The binder, an antibody Fv, covered a stretch of β-strands and adjoining loops on LptC, the periplasmic protein of the LPS export ABC transporter from Microbulbifer sp. GL-2. This surface offered an exposed strand backbone, a hydrophobic patch and a mixture of acidic and basic side chains. Every structure and binding effect described here was predicted by computation, not measured.

Target sequence: MLFYQDDQQKWRTESRQGAAYNRGERIVLSGDVEIDELPSPGGIKLQTPSITILPDKEFAETDRVVTISSGPNQTKGKGMRVYLDKDRVEILSDVKSNYDPD

Starting design: VH: EVQLVESGGGLVQPGGSLRLSCVASGLGFDYSAMSWVRQAPGKGLEWVSAINHDGSKKYYSDSVKGRFTISRDSSMNTLYLQMDSLRVEDTAVYFCARIIVVISRGDDPRFGPLDYWGQGTLVTVSS VL: QSVVTQPPSVSAAPGQKVTISCSGGSFGSKYSDVSWYQQLPGTAPKLLIYDNNRRASGIPDRFSGSKSGTSATLDITGLQTGDEADYYCGTFDSRLSAWVFGGGTKLTVL

The two are predicted to dock like this:
């Protein structure tokens, strides 16, 4: 799945499963989710079991464990917000819900 | 819900020592960067120290460097501040806070805002 | 050591607008994330604004922030008596490896 910003391809997603809701307003990717910022050399790479994308808001989030790679750096966390229209990924550590995380 | 609860404050003489604790609940402490911020009576906020999620990077303000030591214990979900060689000017309410870590293309991770704060513990350094 | 400057106090009547300024060299970096904190009397600080202009969860839209160069502002419209508090700006300065806060601004609602 490819996501565009300003008619340019900015993000590439891969997962084993995906579901679209409300005419694509909300997309849930699951199963070894990988999200790559393009162009690939030097872009951010995100890995998580599951993520929710809101394309119209240019926003994605997960409460699951994440691995984020940027250049030589790798950061692990739990809970993440991605601002697709901005060069910014926030690691929230653990946004506690009373649900058992997958 | 996230809660940060500080303890260990009290009255101590100049030159003495105290150890502050901050117990975290409702967040993944193992993944959280954390900070200590203090506020002297009637004064503004002053940053004291910060630690990244695994303790490999520790930061101190110039006013406490060499006297204070930040540490963490993931098994107890607890942040610590060991305060040695205390001075009267260290008298303050000490808050712990969670740091949101921010990542941008091509850069090292950086500290963002302090989004959760404890209610503070009072340290009084007086003869 | 970087100095971040705020006016010591501001005041306005209920329903009016107030602007609190904040300036310092630490805000000039390309990734400067200016944040604003509200401290109600006798309480811990609370995050209002981060990343210069983004409201924290649960913060009403009558609070807004902006940054230009080394200067940042917090605007509060529709003032209420419950907004009477101390307000701090701050950022982590990566060159200094230190958090820097402004000295705080006391808002009085008259």
């Amino acid at each position: 799945m490819l996501f565009y910003q300003d008619d340019q391809q900015k993000w590439r997603t891969e997962s084993r499963q995906g579901a679209a809701y409300n005419r694509g307003e909300r997309i849930v990717l699951s199963g070894d989710v990988e999200i790559d910022e393009l162009p690939s050399p030097g872009g951010i790479k995100l890995q998580t079991p599951s993520i929710t994308i809101l394309p119209d808001k240019e926003f994605a989030e997960t409460d699951r464990v994440v691995t984020i790679s940027s250049g030589p750096n790798q950061t692990k966390g739990k809970g993440m917000r991605v601002y697709l229209d901005k060069d910014r990924v926030e690691i929230l550590s653990d946004v506690k819900s009373n649900y058992d995380p997958d | 819900e996230v809660q940060l609860v500080e303890s260990g404050g009290g009255l101590v003489q100049p030159g003495g020592s105290l150890r502050l604790s901050c117990v975290a609940s409702g967040l993944g402490f193992d993944y959280s960067a954390m900070s200590w911020v203090r506020q002297a009576p009637g004064k503004g906020l002053e940053w004291v120290s910060a630690i990244n999620h695994d303790g490999s990077k520790k930061y101190y303000s110039d006013s406490v460097k060499g006297r204070f030591t930040i540490s963490r214990d993931s098994s107890m979900n607890t942040l610590y501040l060991q305060m040695d060689s205390l001075r009267v000017e260290d008298t303050a309410v000490y808050f712990c806070a969670r740091i949101i870590v921010v990542i941008s293309r091509g850069d090292d991770p950086r500290f963002g805002p302090l989004d959760y704060w404890g209610q503070g513990t009072l340290v009084t350094v007086s003869s | 050591q970087s100095v971040v400057t705020q006016p010591p106090s501001v005041s306005a009547a209920p329903g009016q607008k107030v602007t609190i300024s904040c300036s310092g060299g630490s805000f000039g970096s390309k990734y400067s994330d200016v944040s604003w904190y509200q401290q109600l009397p006798g309480t811990a600080p609370k995050l209002l604004i981060y990343d210069n202009n983004r409201r924290a969860s649960g913060i009403p839209d009558r609070f807004s922030g902006s940054k230009s160069g080394t200067s940042a502002t917090l605007d509060i419209t529709g003032l209420q008596t419950g907004d009477e508090a101390d307000y701090y700006c701050g950022t982590f300065d990566s060159r200094l490896s230190a958090w820097v806060f402004g000295g705080g601004t006391k808002l009085t609602v008259l």

Binder residues are marked HC (heavy chain) or LC (light chain), and unmarked residues belong to the target. Numbering is sequential along each chain. At the start, the binder's CDR-H3 loop paired backbone to backbone with Val89 and Ile91, while the light chain lay against Tyr83, Lys86 and Arg88.

## Mutant 1: HC Y31L, LC R54G

HC Tyr31 in CDR-H1 rested against Lys76, Gly77 and Lys78. LC Arg54 in CDR-L2 touched Tyr83, near the similarly charged Lys86. All told, the mutant was predicted to bind more weakly than the starting design, which was retained. It could not be placed reliably, but shortening both side chains may have sacrificed packing.

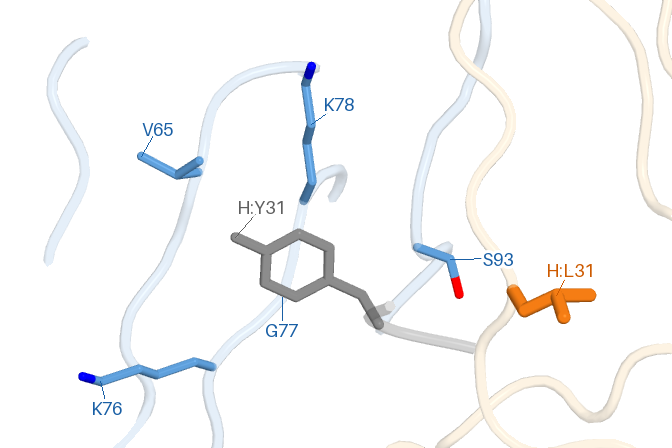
HC Y31L overlaid on the earlier pose near Lys76, Gly77 and Lys78, with the old side chain gray, the new one orange and target residues blue. In every panel, a dashed line is a polar contact in that particular model; only those that persist from model to model count as bonds in the text.

## Mutant 2: HC R98Y, HC S104T

In CDR-H3, HC Arg98 grazed Leu92, Ser93 and Asp94, while HC Ser104 hydrogen-bonded to the Asp87 backbone. The computed effect was unfavorable for binding. No dependable pose emerged to show which substitution was responsible.

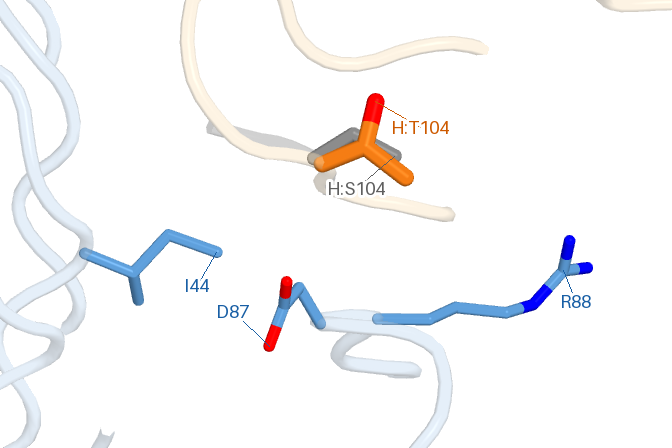
HC S104T beside Ile44, Asp87 and Arg88.

## Mutant 3: HC L27F, HC Y31R, HC V101A

HC Leu27 brushed Asp94, HC Tyr31 lay along Lys76 to Lys78, and HC Val101 met Ile91 through packing and backbone pairing. Placed in the starting design, these substitutions shifted predicted binding very unfavorably. The pose was uncertain, although an arginine near two target lysines could have been repelled.

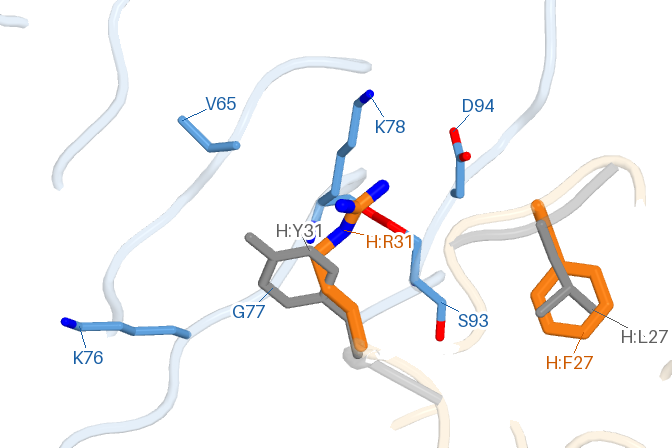
HC Y31R and HC L27F overlaid on the earlier pose near Lys76, Lys78 and Asp94.

## Mutant 4: HC P113Y, LC S29N

HC Pro113 in CDR-H3 scarcely reached Arg88, and LC Ser29 in CDR-L1 had no lasting target contact. Adding these substitutions was expected to tighten binding, and both were carried forward.

HC Tyr113 lay against Glu90 and hydrogen-bonded to it and to Arg81, interactions suited to a ring tipped with a hydroxyl. LC Asn29 remained unengaged, so the tyrosine was the likelier contributor, though it was not introduced alone. Elsewhere, HC Ser32 bonded to the Leu92 backbone, HC His53 engaged Asp94, and HC Tyr31 left its original patch.

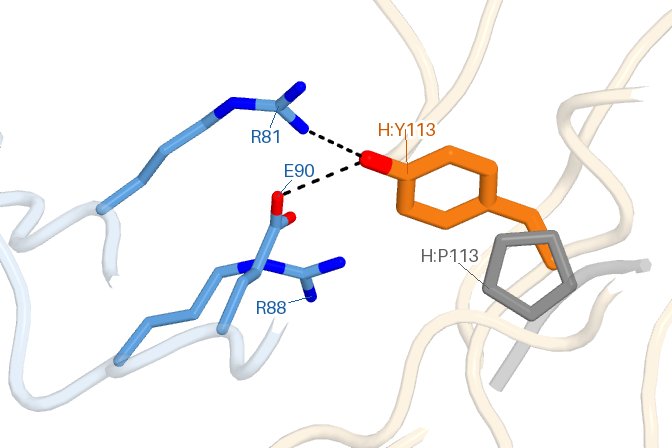
HC P113Y with Arg81, Arg88 and Glu90.

## Mutant 5: HC S32W, HC V101Q

HC Ser32 in CDR-H1 bonded to the Leu92 backbone, and HC Val101 paired with Ile91. Overall, the mutant was predicted to bind far more weakly than the best design so far. No reliable pose was found, but tryptophan may have been too bulky for the serine's place.

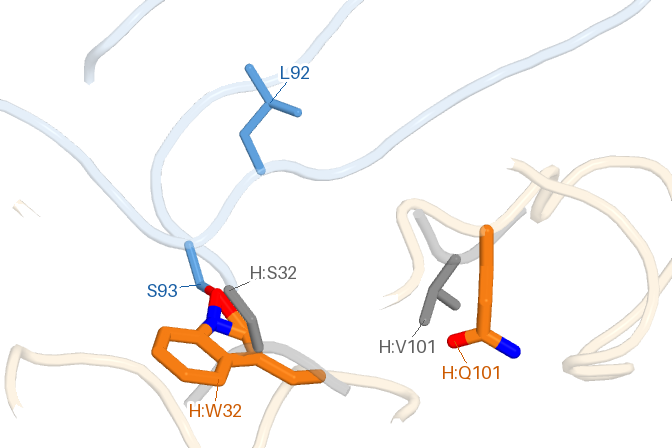
HC V101Q and HC S32W near Leu92 and Ser93.

## Mutant 6: HC S32T, HC H53F, HC Y113T

All three original side chains made hydrogen bonds: HC Ser32 to the Leu92 backbone, HC His53 in CDR-H2 to Asp94, and HC Tyr113 to Arg81 and Glu90. The modelled effect on binding was unfavorable. HC Thr32 and HC Phe53 merely rested on Ser93 and Asp94, respectively, and HC Thr113 made no steady contact. Together, the lost hydrogen bonds probably explained the decline.

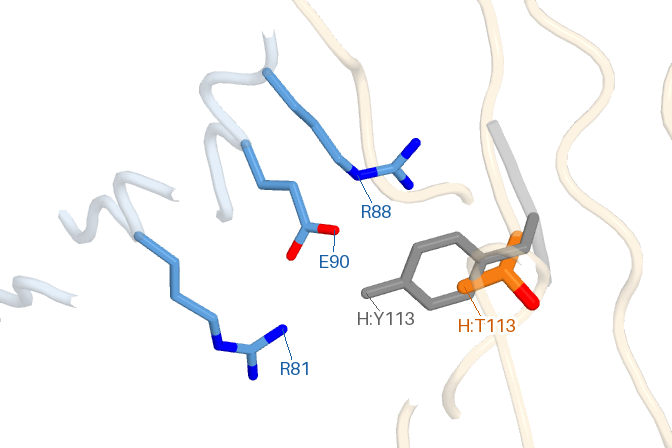
HC Y113T with Arg81, Arg88 and Glu90.

## Mutant 7: HC H53R, HC I100Y, HC R105M

HC His53 bonded to Asp94, and HC Ile100 leaned on Glu90. HC Arg105 in CDR-H3 formed a salt bridge with Glu37 and bonded to the Pro39 and Pro41 backbones. In the best design so far, these substitutions shifted computed binding sharply for the worse. Methionine cannot reproduce the arginine's polar interactions, but with three changes and an uncertain pose, the cause remained open.

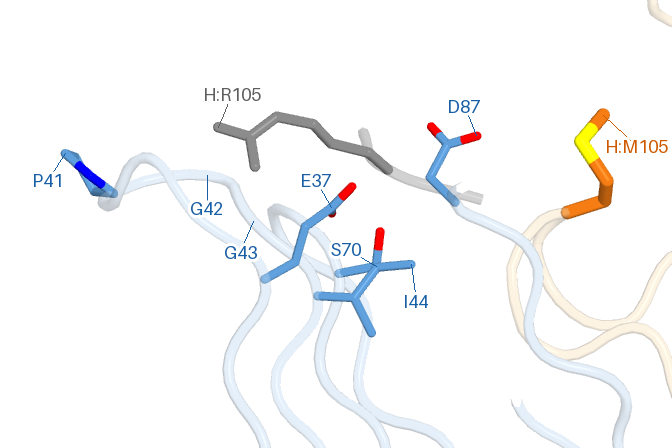
HC R105M overlaid on the earlier pose near Glu37, Pro41, Gly42 and Gly43.

## Mutant 8: HC Y31F, LC D51E

HC Tyr31 now lay against Asp94, Val95 and Lys96, while LC Asp51 in CDR-L2 formed salt bridges with Lys86 and Arg88. Adding the pair was expected to make binding much weaker. Both changes were chemically conservative, and no trustworthy pose was available to explain the loss.

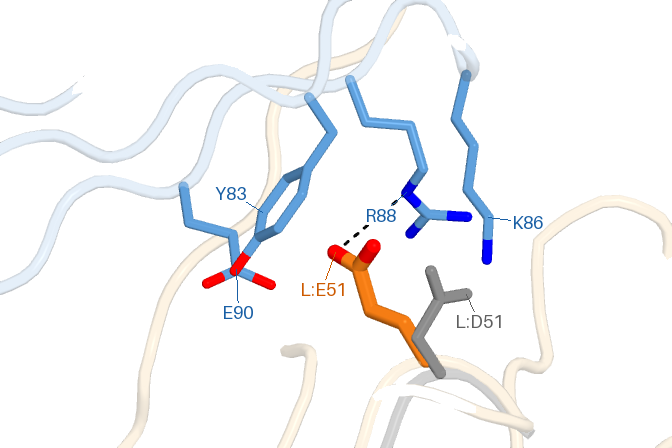
LC D51E among Tyr83, Lys86, Arg88 and Glu90.

## Mutant 9: HC H53F, HC R110L

HC His53 hydrogen-bonded to Asp94, and HC Arg110 in CDR-H3 sat near another positive charge, Arg88. On balance, the mutant was predicted to bind far more weakly. Its placement was unresolved. Any relief of repulsion was apparently outweighed, perhaps by loss of the histidine's bond or by a change in loop shape.

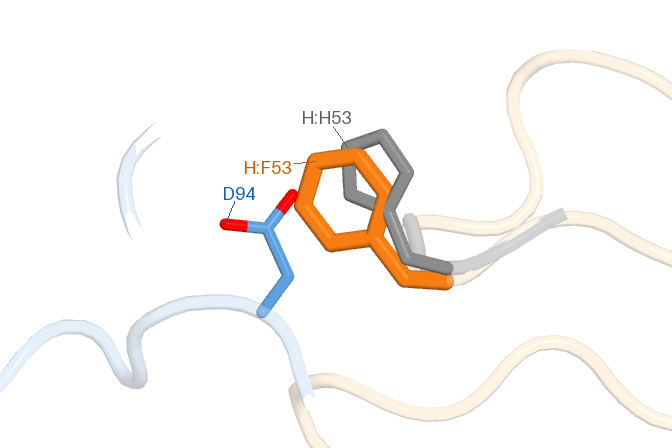
HC H53F overlaid on the earlier pose beside Asp94.

## Mutant 10: HC V101I, HC S104T

HC Val101 paired with Ile91, while HC Ser104 bonded to Ser70 and the Asp87 backbone. The computed effect was essentially neutral for binding, and neither substitution was kept. HC Ile101 preserved the pairing and added packing against Ile91. HC Thr104 kept the backbone bond to Ser70 but exchanged its Asp87 contacts for packing against Arg88. Gains and losses may have cancelled.

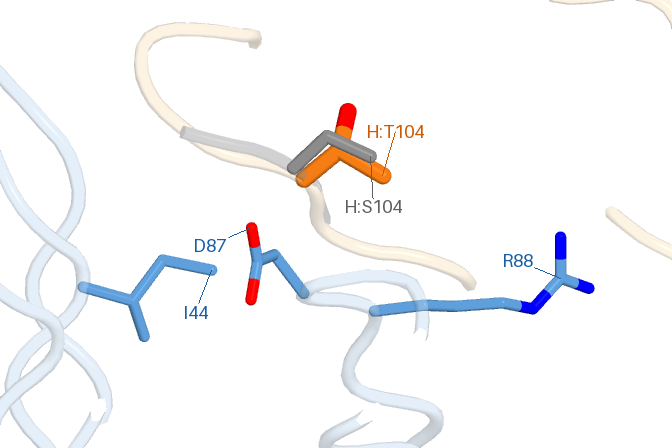
HC S104T with Ile44, Asp87 and Arg88.

## Mutant 11: HC G28T, HC I100V, HC D107P

HC Gly28 skimmed Leu92 and Ser93, HC Ile100 rested on Glu90, and HC Asp107 lightly touched Ser70 and Asn73. Introduced into the best design so far, the substitutions shifted predicted binding very unfavorably. No convincing pose resulted. Removing a glycine and adding a proline both restrict the backbone, which might have distorted the binder's loops.

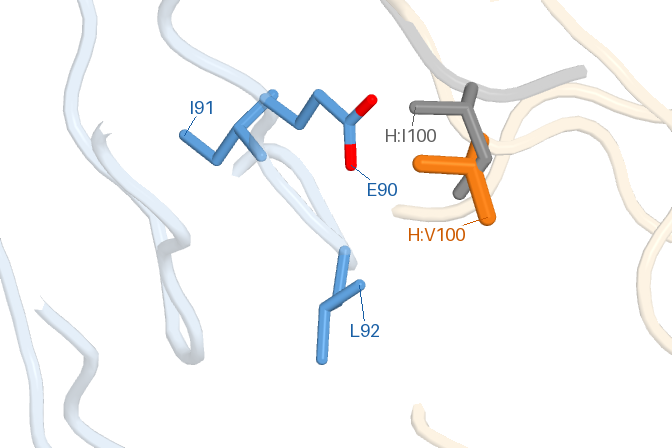
HC I100V beside Glu90, Ile91 and Leu92.

## Mutant 12: HC V101Q, HC D108G

Within CDR-H3, HC Val101 paired with Ile91, and HC Asp108 hydrogen-bonded to Asn73. Adding these substitutions was expected to make binding tighter, and the mutant became the best design so far.

HC Gln101 kept the backbone pairing, whereas HC Gly108 hardly reached Asn73. New backbone bonds linked HC Asp107 to Ser70 and HC Tyr31 to Asp94, while HC Ser104 lost its bond to Asp87. Glycine may have let the loop settle differently, although neither substitution was isolated. The tolerance of glutamine here pointed to HC S32W as the likelier problem in mutant 5.

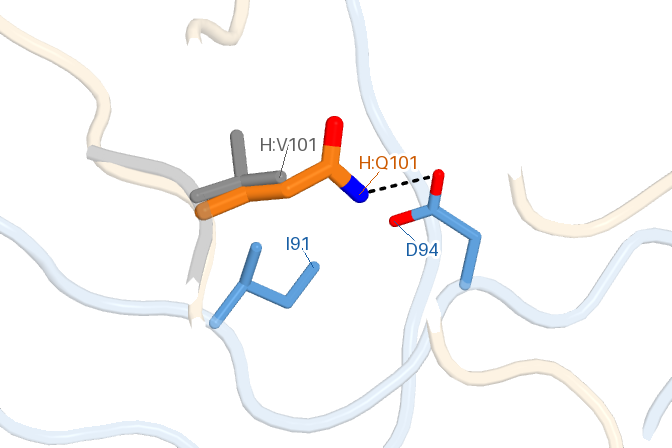
HC V101Q near Ile91 and Asp94.

## Mutant 13: HC Y31L, LC Y50R, LC D51Y

HC Tyr31 contacted Asp94 and Val95, the framework residue LC Tyr50 bonded to Tyr83, and LC Asp51 formed salt bridges with Lys86 and Arg88. All told, the mutant was predicted to bind more strongly, and all three substitutions were carried forward.

LC Arg50 preserved the Tyr83 contacts and added a salt bridge to Glu90. LC Tyr51 nestled among Tyr83, Lys86, Arg88 and Glu90, hydrogen-bonding to the last. Lysine and arginine have long hydrocarbon stems, so covering them with a ring may have been worth more than pairing their charges. HC Leu31 made only glancing contact, and HC Ser104 regained its Asp87 bond.

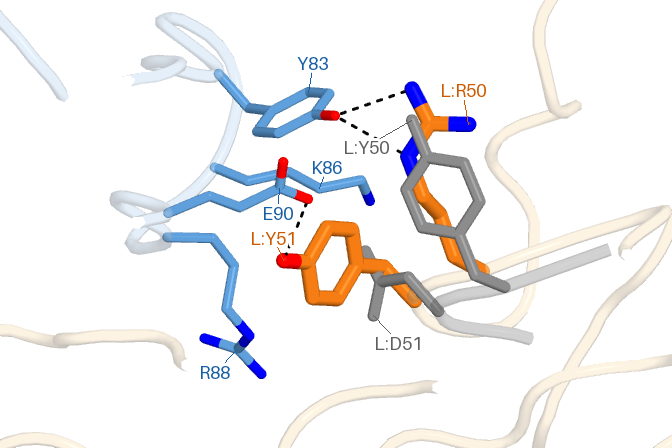
LC D51Y and LC Y50R among Tyr83, Lys86, Arg88 and Glu90.

## Mutant 14: LC R50Y, LC Y51D

These reversions replaced LC Arg50, which engaged Tyr83 and Glu90, and LC Tyr51, which also covered Lys86 and Arg88. The predicted effect was unfavorable for binding. LC Asp51 recovered its salt bridges, but both positions lost Glu90. Because HC Leu31 stayed, the comparison showed that the light-chain pair itself contributed, plausibly through Glu90 and broader packing.

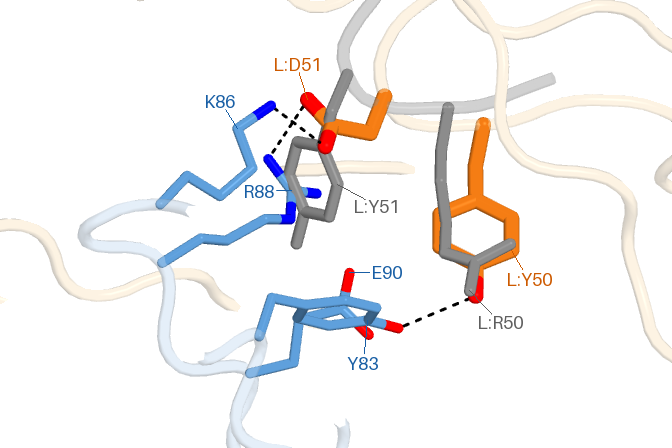
LC Y51D and LC R50Y with Tyr83, Lys86, Arg88 and Glu90.

## Mutant 15: HC L31E, LC Y51D

HC Leu31 grazed Ser93 and Asp94, while LC Tyr51 covered Tyr83, Lys86, Arg88 and Glu90. Placed in the best design so far, the pair shifted modelled binding strongly for the worse. HC Glu31 made a backbone bond with Asp94, and LC Asp51 made only its salt bridges. HC Ser104 and HC Arg105 lost their bonds to Asp87, which may have compounded removal of the ring.

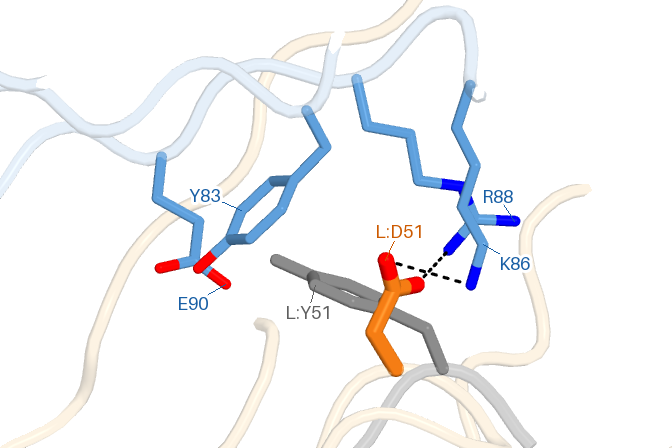
LC Y51D beside Tyr83, Lys86, Arg88 and Glu90.

## Mutant 16: LC Y51D, LC R95S

LC Tyr51 occupied the same patch, whereas LC Arg95 in CDR-L3 had no persistent target contact. Adding these substitutions was expected to weaken binding greatly. LC Asp51 again paired with Lys86 and Arg88, and HC Ser104 lost its hold on Asp87. LC Ser95 remained unengaged, making loss of the tyrosine the likelier cause.

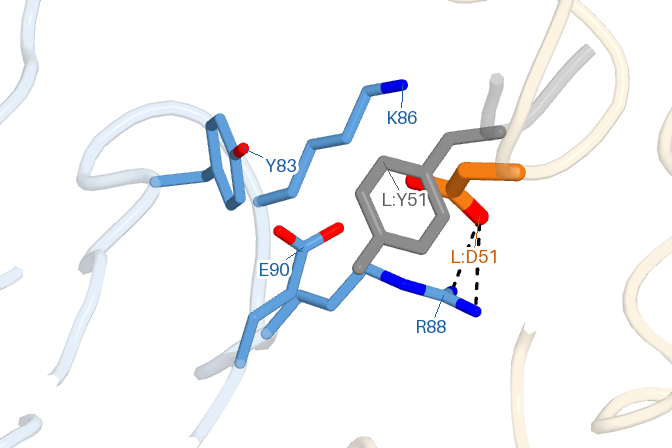
LC Y51D facing Tyr83, Lys86, Arg88 and Glu90.

## Mutant 17: HC L31E, LC R50Y

HC Leu31 brushed Ser93 and Asp94, and LC Arg50 engaged Tyr83 and Glu90. Overall, the mutant was predicted to bind about as strongly as the best design so far, which was retained. HC Glu31 gained a salt bridge with Lys96, possibly offsetting the one lost with Glu90, while LC Tyr50 still held Tyr83. Comparison with mutant 15 suggested that LC Tyr51 mattered more than LC Arg50.

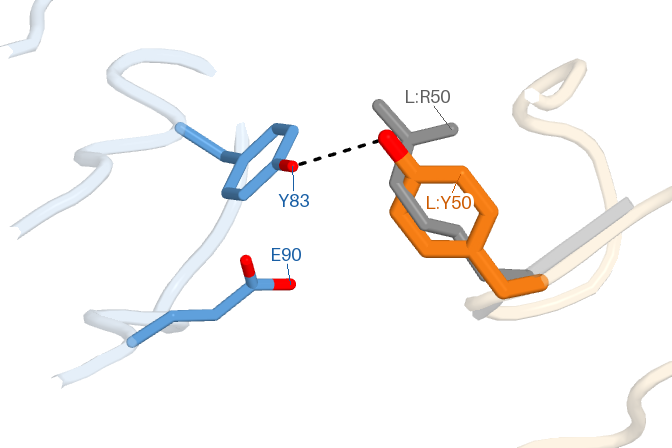
LC R50Y with Tyr83 and Glu90.

## Mutant 18: HC S104N, HC D107I

HC Ser104 and HC Asp107 both bonded to Ser70 through their backbones, and the serine also engaged Asp87. The computed effect was highly unfavorable for binding. Both positions kept their hydrogen bonds, but HC Asn104 no longer packed against Asp87, and HC Arg105 lost its backbone bond to that residue. These modest changes did not fully explain so large a decline.

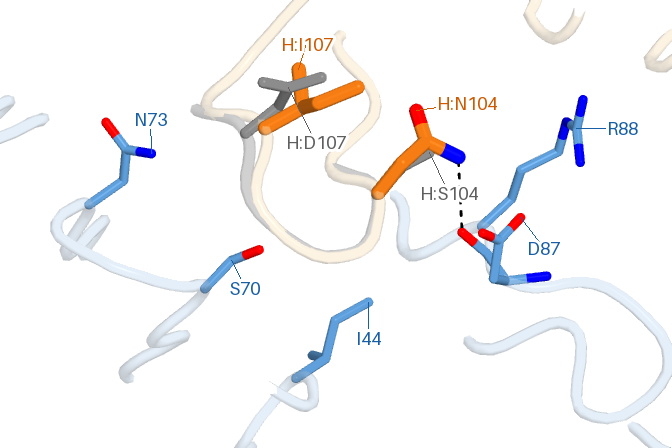
HC S104N and HC D107I near Ser70, Asn73 and Asp87.

## The best design and what the target favored

Mutant 13 was the best overall, with a confidently modelled interface and far better predicted binding than the start. It carried HC Y31L, V101Q, D108G and P113Y, together with LC S29N, Y50R and D51Y.

Final design: VH: EVQLVESGGGLVQPGGSLRLSCVASGLGFDLSAMSWVRQAPGKGLEWVSAINHDGSKKYYSDSVKGRFTISRDSSMNTLYLQMDSLRVEDTAVYFCARIIQVISRGDGPRFGYLDYWGQGTLVTVSS VL: QSVVTQPPSVSAAPGQKVTISCSGGSFGNKYSDVSWYQQLPGTAPKLLIRYNNRRASGIPDRFSGSKSGTSATLDITGLQTGDEADYYCGTFDSRLSAWVFGGGTKLTVL

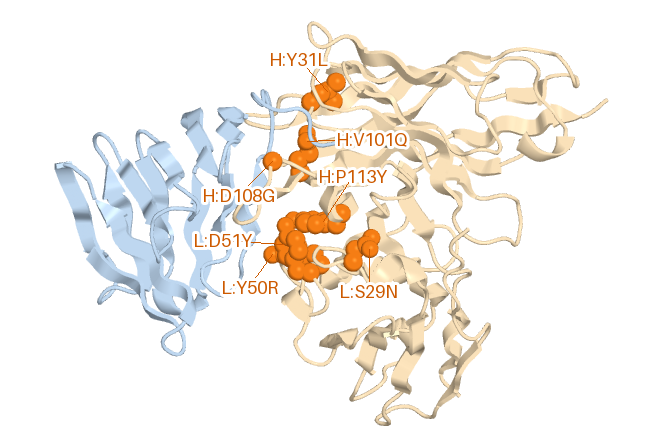
The whole final complex, with the target pale blue, the binder pale orange and side chains that differ from the start as orange spheres.

The predictions favored a CDR-H3 that paired with the target's strand through the backbones of HC 101 and HC 103. Valine, isoleucine and glutamine all supported pairing at HC 101. HC Ile103, never varied, covered Ile68, Thr75 and Ile91, while HC Arg105 reached Glu37 and the adjoining loop. The better designs kept a small hydroxyl side chain at HC 104, isoleucine at HC 100, and hydrogen-bonding residues at HC 32 and HC 53.

Around Glu90, the predictions favored tyrosines at HC 113 and LC 51, each combining packing with hydrogen bonding. Arginine at LC 50 added a salt bridge but appeared more replaceable. The clearest choice to avoid was an acidic residue at LC 51, despite the positive charges nearby. More tentatively, because these changes came with others, the predictions disfavored bulk at HC 32, phenylalanine at HC 53, loss of HC Arg105, and proline or isoleucine at HC 107.